# An Antibody Fv Against an Acinetobacter DUF2171 Protein

On the DUF2171 domain-containing protein from Acinetobacter, the antibody covers a loop of mostly small residues, neighbouring strands with hydrophobic and charged side chains, and a polar helix. The structures are predictions, and every change in binding is computed from them rather than measured.

Target sequence: MTTINVENIKSHADVIASCGTKVGEVDHLQGSDQIKLTKHGDGHHHLIPVSWVGEITDNKIVLTKDSQEVKDTWVEV

Starting Fv: VH: EVQLVESGAEVKKPGSSVKVSCKASGDGATEETTSWVRQAPGQGLEWMGGIIYLLDRTNYAQKFQGRVTITADESTSTAYMELSSLRSEDTAVYYCARLLLYEDEETGEETEGIVWGQGTTVTVSS VL: QSALTQPASVSGSLGQSVTISCTGSSSDVGYSSVISWYQQHPGKAPNLMIYDTKRASGVSNRFSGSKSGNTASLTISGLQAEDEADYYCSSIGLLGALVFGGGTKLTVL

A model of the two together, with the target as the first chain:
């Protein structure tokens, strides 16, 4: 398990799936364990768990899940 | 629509280096990554490393760390793989493969696919 | 680090169906759920058949992909002589690292 410092999850950071595809941008950290993404073209925000984060570098959040799994399982809000 | 063309076959001596190029042509997709995969005669596929364009970041298989260098020239849509300190067991066909993102211009629907180059035969012999 | 396990060979008669399995360790499955399938004829580059469970563009509907638990399956129905080839599964790990299965030789009887 990779240790992630949630303080490094910054607003506007690109969120990139394991396959290299951008799936969104960080709006803000919601609580200690959820990341709220900015509004998508469908007019909705989405939540993803911090546990999906594999790496944080240069204001980019890299997930351990591919783009298909992210979009199939993220929570619409 | 996107096609990958690799550089020509190479015959190399042990201890030398080889650099293989992989040029993309065509349109209709966003190039997200390029991976390099080799196949020794009669053997399976072996990932060597790749580059993720959005991150400007390379990732190398542990077996090749220190001997392989992957670069890209985005202005020419060309990726390169250089393998140094060649040995006879490096004799293989070297493929590039690109992860592509296709977007339907009318609906915005996105799909992914992988396209392979034709392969570059590298023979390492005395 | 971890390998995907495929049978070394499978065979089927013309017109029948065959299924090729691809099983990953829990560590490989924990980083990606995408399993892709490639067909490779002798002397040719691999060709994408299935990305996750979806057929690649131009691939016959005789090819289908599925997955359950840690196992992905490629099913080829209505076997034809040209289906005789090597088939590889692959998963995508962190930062685009690829893991390949050892390959399955399909013989059409």
């Amino acid at each position: 398990m990779t240790t992630i410092n949630v303080e490094n999850i910054k607003s506007h950071a690109d969120v990139i799936a394991s396959c290299g595809t951008k799936v969104g941008e960080v709006d803000h950290l919601q609580g200690s364990d959820q990341i709220k993404l900015t509004k998508h073209g469908d007019g909705h925000h989405h939540l993803i768990p911090v546990s999906w984060v594999g790496e944080i570098t240069d204001n980019k959040i890299v997930l351990t899940k591919d783009s298909q799994e992210v979009k199939d399982t993220w929570v619409e809000v | 629509e996107v096609q990958l063309v690799e550089s020509g076959a190479e015959v190399k001596k042990p201890g030398s280096s080889v650099k293989v190029s992989c040029k993309a042509s065509g349109d209709g997709a966003t190039e997200e990554t390029t991976s390099w995969v080799r196949q020794a005669p009669g053997q399976g596929l072996e990932w060597m490393g790749g580059i993720i364009y959005l991150l400007d970041r390379t990732n190398y298989a542990q077996k090749f760390q220190g001997r392989v260098t992957i670069t890209a020239d985005e202005s020419t849509s060309t990726a390169y793989m250089e393998l140094s300190s060649l040995r006879s067991e490096d004799t293989a066909v070297y493929y590039c493969a690109r992860l592509l993102l296709y977007e339907d211009e009318e609906t915005g629907e996105e799909t992914e696919g992988i396209v392979w180059g034709q392969g570059t035969t590298v023979t390492v012999s005395s | 680090q971890s390998a995907l396990t495929q049978p070394a060979s499978v065979s089927g008669s013309l017109g029948q169906s065959v299924t090729i399995s691809c099983t990953g360790s829990s560590s490989d499955v924990g980083y990606s759920s995408v399993i892709s399938w490639y067909q490779q004829h002798p002397g040719k580059a691999p060709n994408l058949m299935i990305y996750d469970t979806k057929r690649a563009s131009g691939v016959s509907n005789r090819f289908s992909g599925s997955k359950s638990g840690n196992t992905a399956s490629l099913t080829i129905s209505g076997l034809q002589a040209e289906d005789e080839a090597d088939y590889y599964c692959s998963s995508i790990g962190l930062l685009g690292a690829l893991v390949f299965g050892g390959g399955t030789k399909l013989t059409v009887l």

Numbering is sequential along each chain, and antibody residues are marked heavy-chain or light-chain. Each variant is compared with the parent sequence, the best design up to that point.

## CDR-H2 and the target strands

Problem: Heavy-chain Arg57 forms a salt bridge with target Glu55. What happens with threonine in place of Arg57?

Solution: The edit is predicted to be damaging. The variant cannot be placed reliably, but short, neutral threonine presumably forfeits the charge pairing.

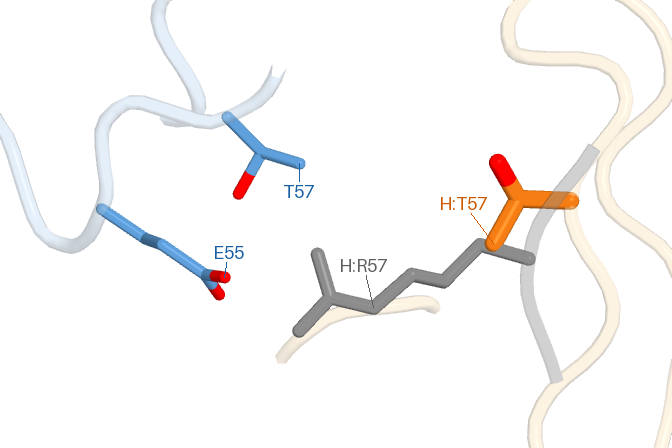
Threonine (orange) in place of heavy-chain Arg57 (gray), with target Glu55 and Thr57 (blue). Dashes in these pictures mark polar contacts in a single prediction; a bond that most other predictions lack is treated as absent in the text.

Problem: Heavy-chain Ile52 rests against target Gly20. How does alanine in place of Ile52 fare?

Solution: Alanine is predicted to be damaging. Its contacts are uncertain, though a methyl group may be too short to reach the glycine backbone.

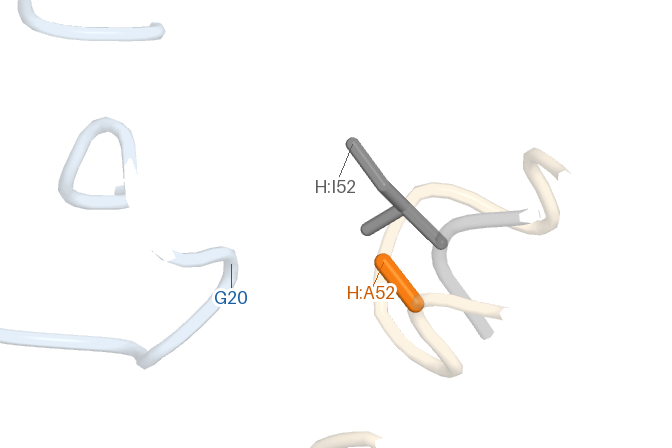
Alanine in place of heavy-chain Ile52, with target Gly20.

Problem: Heavy-chain Leu55 nestles against target Ile16, Lys60 and Val62. What follows from glutamine in place of Leu55?

Solution: A damaging effect is predicted. No dependable arrangement emerges, but a polar amide probably suits this largely hydrophobic patch poorly.

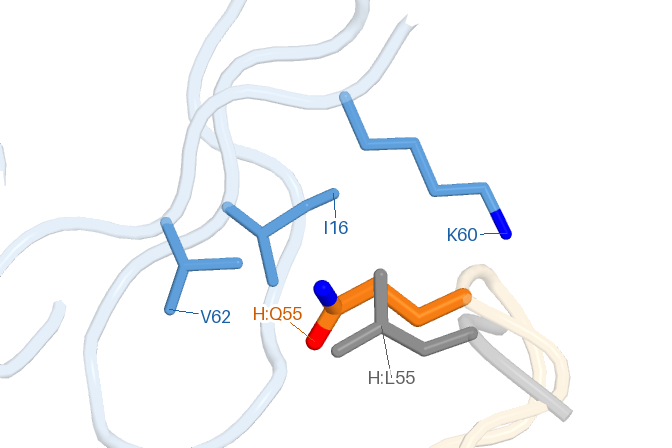
Glutamine in place of heavy-chain Leu55, with target Ile16, Lys60 and Val62.

Problem: What about tyrosine in place of heavy-chain Leu55 on that patch, plus histidine in place of light-chain Tyr31, which touches target Thr64?

Solution: Together they are predicted to be damaging. The geometry is unresolved. Tyrosine might crowd the patch, but neither edit can be blamed alone.

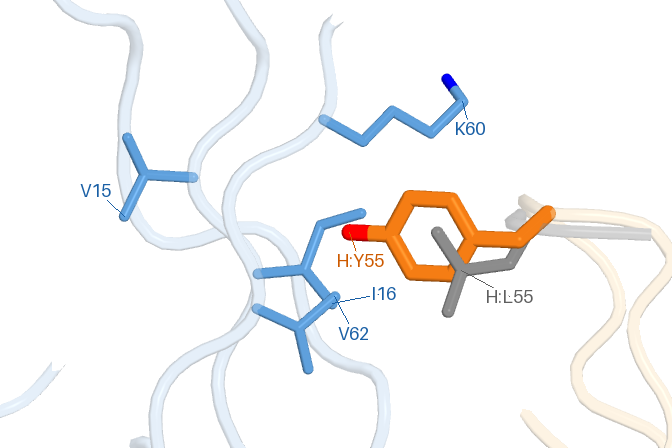
Tyrosine in place of heavy-chain Leu55, overlaid on the parent's pose, with target Val15, Ile16, Lys60 and Val62.

## Around the target's Cys19 loop

Problem: Light-chain Ile92, in CDR-L3, contacts target Cys19. What does phenylalanine in place of Ile92 do?

Solution: It is predicted to be advantageous and enters the parent sequence. The ring keeps the Cys19 contact, while light-chain Val34 and Leu94 now meet target Gln68 and Thr64, respectively. A broader hydrophobic side chain may seat the light chain better.

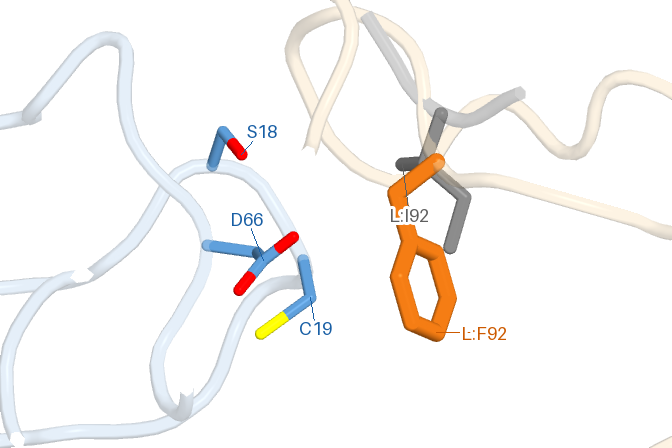
Phenylalanine in place of light-chain Ile92, with target Ser18, Cys19 and Asp66.

Problem: Heavy-chain Glu32, in CDR-H1, lies against target Thr21. How does isoleucine in place of Glu32 compare?

Solution: Predicted to be strongly advantageous, this edit is carried forward. Isoleucine covers target Gly20 and Thr21, probably fitting this uncharged stretch better than a carboxylate. Light-chain Ile35 and Tyr51 reach target Gln68, and light-chain Phe92 reaches target Asp66, as light-chain Val34 releases both.

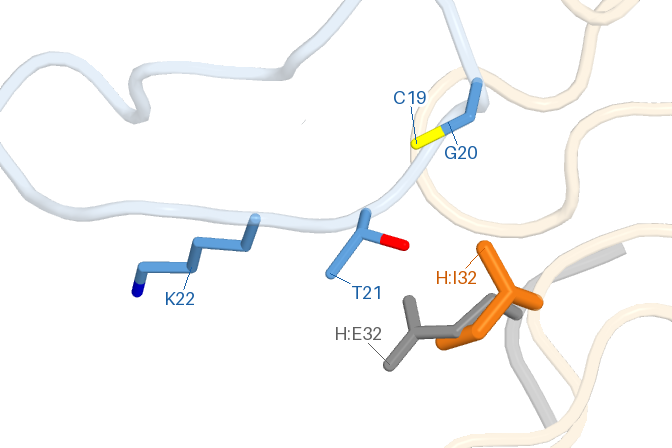
Isoleucine in place of heavy-chain Glu32, with target Cys19, Gly20, Thr21 and Lys22.

Problem: Heavy-chain Leu54 (CDR-H2) touches target Ile16 and Lys22, and heavy-chain Glu112 (CDR-H3) hydrogen-bonds to target Thr21 and Ser67. What results from aspartate in place of Leu54 with histidine in place of Glu112?

Solution: The pair is predicted to be damaging. Histidine retains the hydrogen bonds, while aspartate trades leucine's packing for a backbone hydrogen bond to target Lys60. Lost hydrophobic cover may matter, although the edits are not separated.

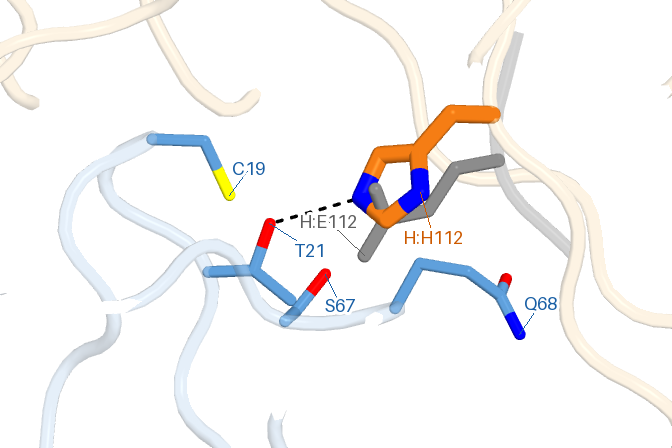
Histidine in place of heavy-chain Glu112, with target Cys19, Thr21, Ser67 and Gln68.

Problem: Heavy-chain Leu99 (CDR-H3) and light-chain Phe92 both contact target Cys19. How does phenylalanine in place of Leu99 perform with histidine in place of Phe92?

Solution: This variant is predicted to be damaging. The new phenylalanine keeps the Cys19 contact, but histidine only grazes target Asp66, and several heavy-chain contacts with target Gly20 and Thr21 disappear. Either edit could unsettle the fit around the loop.

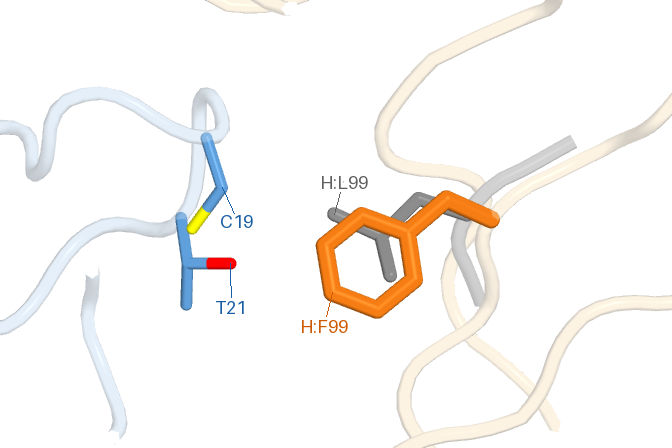
Phenylalanine in place of heavy-chain Leu99, with target Cys19 and Thr21.

Problem: Light-chain Gly93, in CDR-L3, just brushes target Ser18. What is the effect of aspartate in place of Gly93?

Solution: A severely damaging result is predicted. The faint Ser18 contact persists and explains little. Heavy-chain Leu99 leaves target Cys19, and light-chain packing on target Gln68 is lost, so glycine may permit a loop shape that aspartate disturbs.

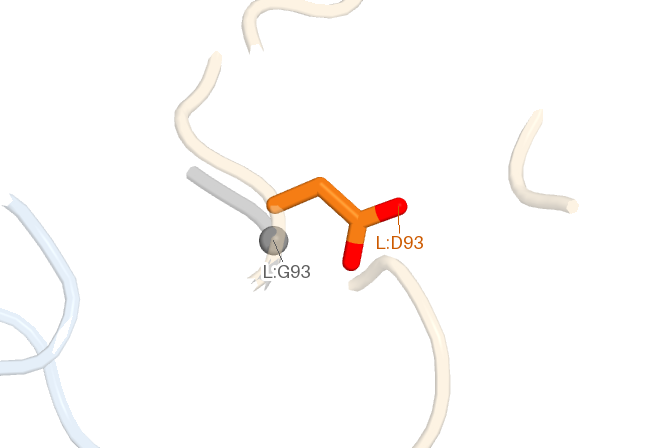
Aspartate in place of light-chain Gly93, with no target residue near enough to draw.

## Between the target loop and helix

Problem: Heavy-chain Glu112 links target Thr21 in the loop to Ser67 in the helix. What happens with arginine in place of Glu112?

Solution: Arginine is predicted to be severely damaging. It forms a salt bridge with target Asp66 and hydrogen-bonds to Ser67 and Gln68, but both it and heavy-chain Ile32 lose target Thr21. The new bonds apparently cannot compensate.

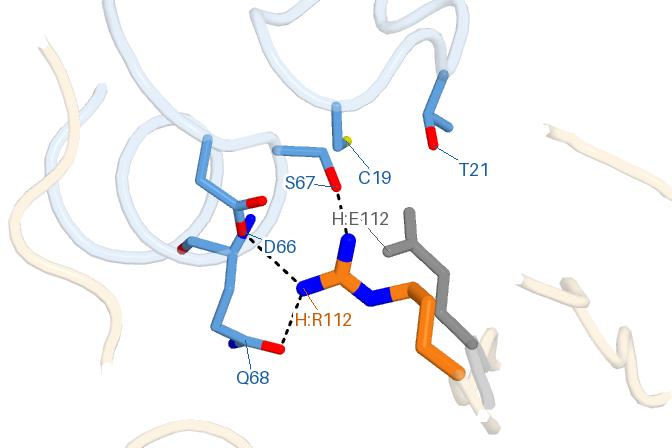
Arginine in place of heavy-chain Glu112, with target Thr21, Asp66, Ser67 and Gln68.

Problem: At the same link between target Thr21 and Ser67, how does aspartate in place of heavy-chain Glu112 fare?

Solution: It too is predicted to be severely damaging. Shorter by a methylene, aspartate loses target Thr21 and scarcely reaches Ser67, suggesting that charge without reach is insufficient.

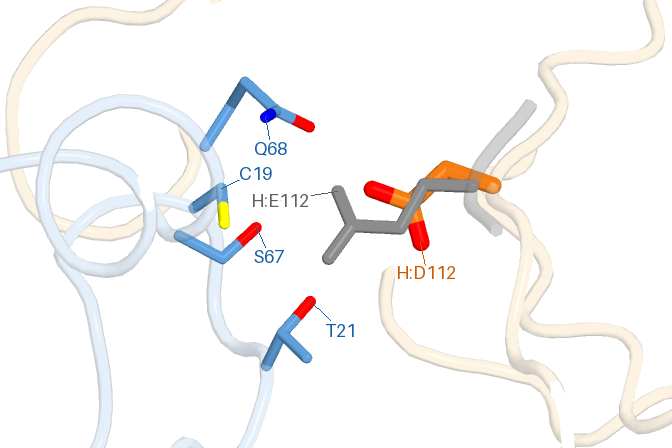
Aspartate in place of heavy-chain Glu112, with target Cys19, Thr21, Ser67 and Gln68.

Problem: Light-chain Phe92 sits against target Cys19 and Asp66. What does histidine in place of Phe92 do alone?

Solution: Even alone, it is predicted to be damaging. Histidine loses target Cys19 and only skims Asp66, and heavy-chain Leu99 also leaves the cysteine. A smaller, polar ring probably fills this space less well.

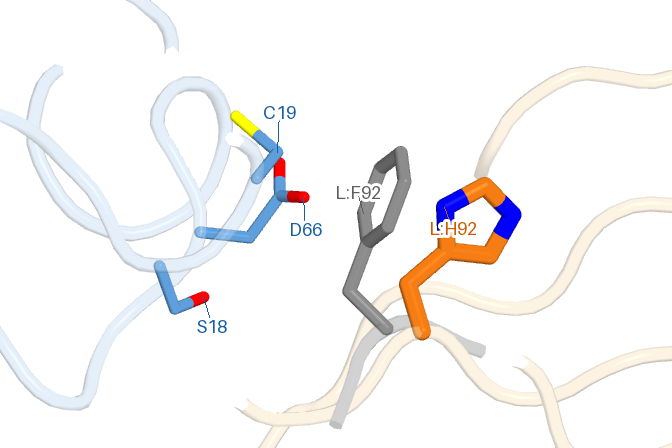
Histidine in place of light-chain Phe92, with target Ser18, Cys19 and Asp66.

## The helix and strand flanks

Problem: Heavy-chain Thr33 (CDR-H1) hardly contacts target Cys19, and light-chain Ser33 (CDR-L1) grazes target Glu69. What comes of alanine in place of Thr33 with tyrosine in place of Ser33?

Solution: The combination is predicted to be advantageous, and both edits join the parent sequence. Alanine's contact stays marginal, while tyrosine lies against target Glu69 and hydrogen-bonds to Asp72. Reaching the helix plausibly helps, though neither edit is tested alone.

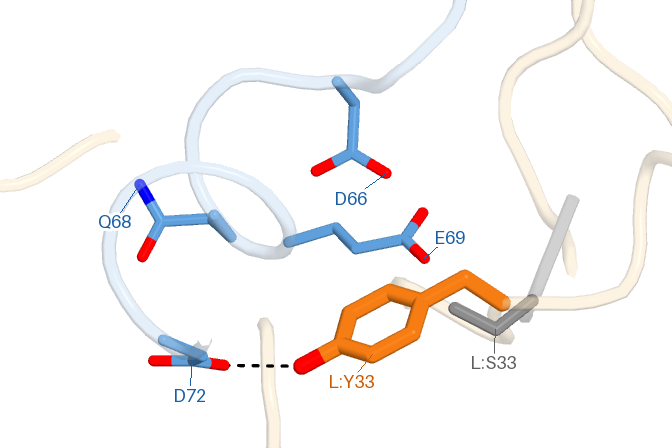
Tyrosine in place of light-chain Ser33, with target Asp66, Gln68, Glu69 and Asp72.

Problem: Heavy-chain Leu55 covers target Ile16, Lys60 and Val62, while heavy-chain Arg57 pairs with target Glu55. What about phenylalanine in place of Leu55 with histidine in place of Arg57?

Solution: These edits are predicted to be severely damaging, and their contacts cannot be modelled reliably. Added bulk and a lost salt bridge could both contribute.

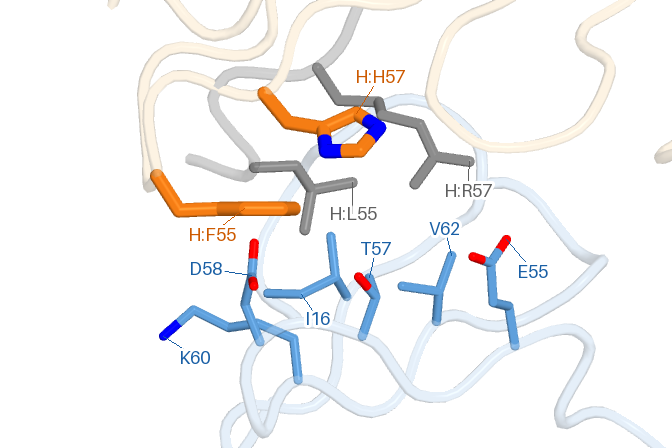
Phenylalanine and histidine in place of heavy-chain Leu55 and Arg57, with target Ile16, Glu55, Lys60 and Val62.

## The CDR3 loops at target Thr21 and Cys19

Problem: Heavy-chain Glu112 still hydrogen-bonds to target Thr21 and Ser67. What follows from serine in place of Glu112?

Solution: The prediction is severely damaging. Serine misses target Thr21 and only brushes Ser67, and light-chain Tyr33 loses its helix contacts. Serine is probably too short to span the gap.

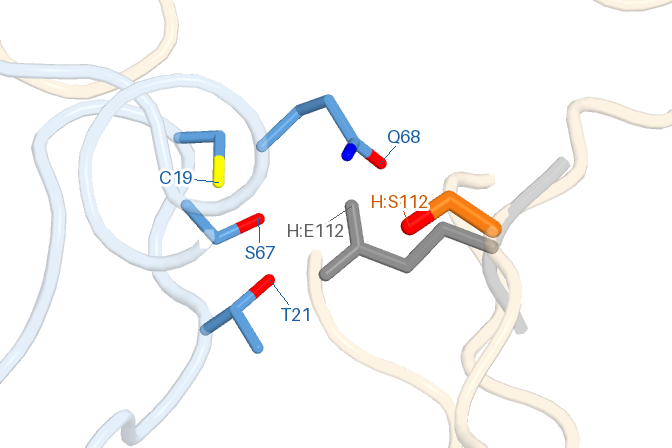
Serine in place of heavy-chain Glu112, with target Cys19, Thr21, Ser67 and Gln68.

Problem: Light-chain Phe92 spans target Cys19 and Asp66. How does leucine in place of Phe92 compare?

Solution: Leucine is predicted to be damaging. It keeps target Cys19 but not Asp66, and heavy-chain Glu112 loses its hydrogen bond to target Thr21. The ring's size and shape seem to matter alongside hydrophobicity.

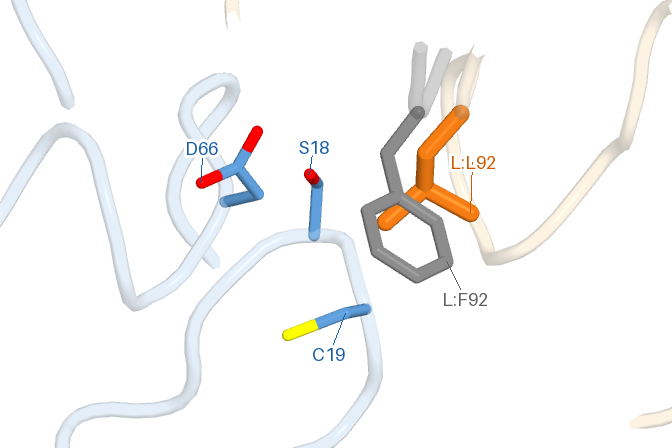
Leucine in place of light-chain Phe92, with target Ser18, Cys19 and Asp66.

## The whole interface

The best design carries heavy-chain Ile32 and Ala33 with light-chain Tyr33 and Phe92, a combination predicted to be strongly advantageous over the start.

Final Fv: VH: EVQLVESGAEVKKPGSSVKVSCKASGDGATEIATSWVRQAPGQGLEWMGGIIYLLDRTNYAQKFQGRVTITADESTSTAYMELSSLRSEDTAVYYCARLLLYEDEETGEETEGIVWGQGTTVTVSS VL: QSALTQPASVSGSLGQSVTISCTGSSSDVGYSYVISWYQQHPGKAPNLMIYDTKRASGVSNRFSGSKSGNTASLTISGLQAEDEADYYCSSFGLLGALVFGGGTKLTVL

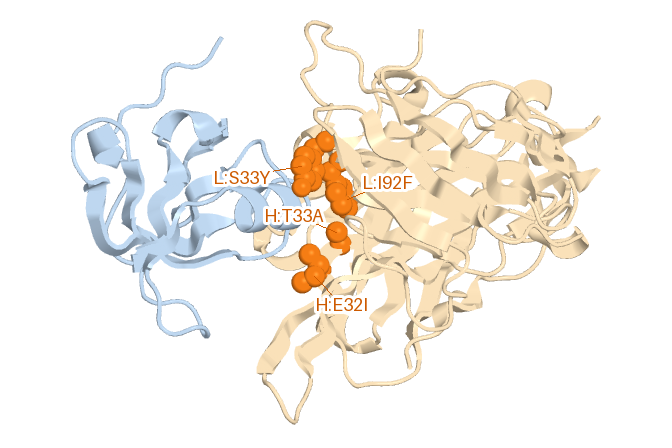
The final complex, with the target pale blue, the binder pale orange and side chains that differ from the start as orange spheres.

Along target Cys19 to Thr21, the predictions favor hydrophobic cover from heavy-chain Ile32 and Ile52 and a large nonpolar ring at light-chain position 92, with heavy-chain Leu99 alongside. Between loop and helix, they favor heavy-chain Glu112, long enough to hydrogen-bond to both target Thr21 and Ser67.

On the strands, they favor aliphatic heavy-chain Leu55 against target Ile16 and Val62, and positive heavy-chain Arg57 opposite target Glu55. On the helix, light-chain Tyr33 looks useful, though it is assessed only with heavy-chain Ala33. Heavy-chain Glu110 forms a salt bridge with target Lys71 but is never varied.

The predictions argue against shortening heavy-chain Ile52 or Glu112, putting arginine at heavy-chain position 112, placing polar side chains at heavy-chain position 55 or light-chain position 92, and putting aspartate in place of light-chain Gly93.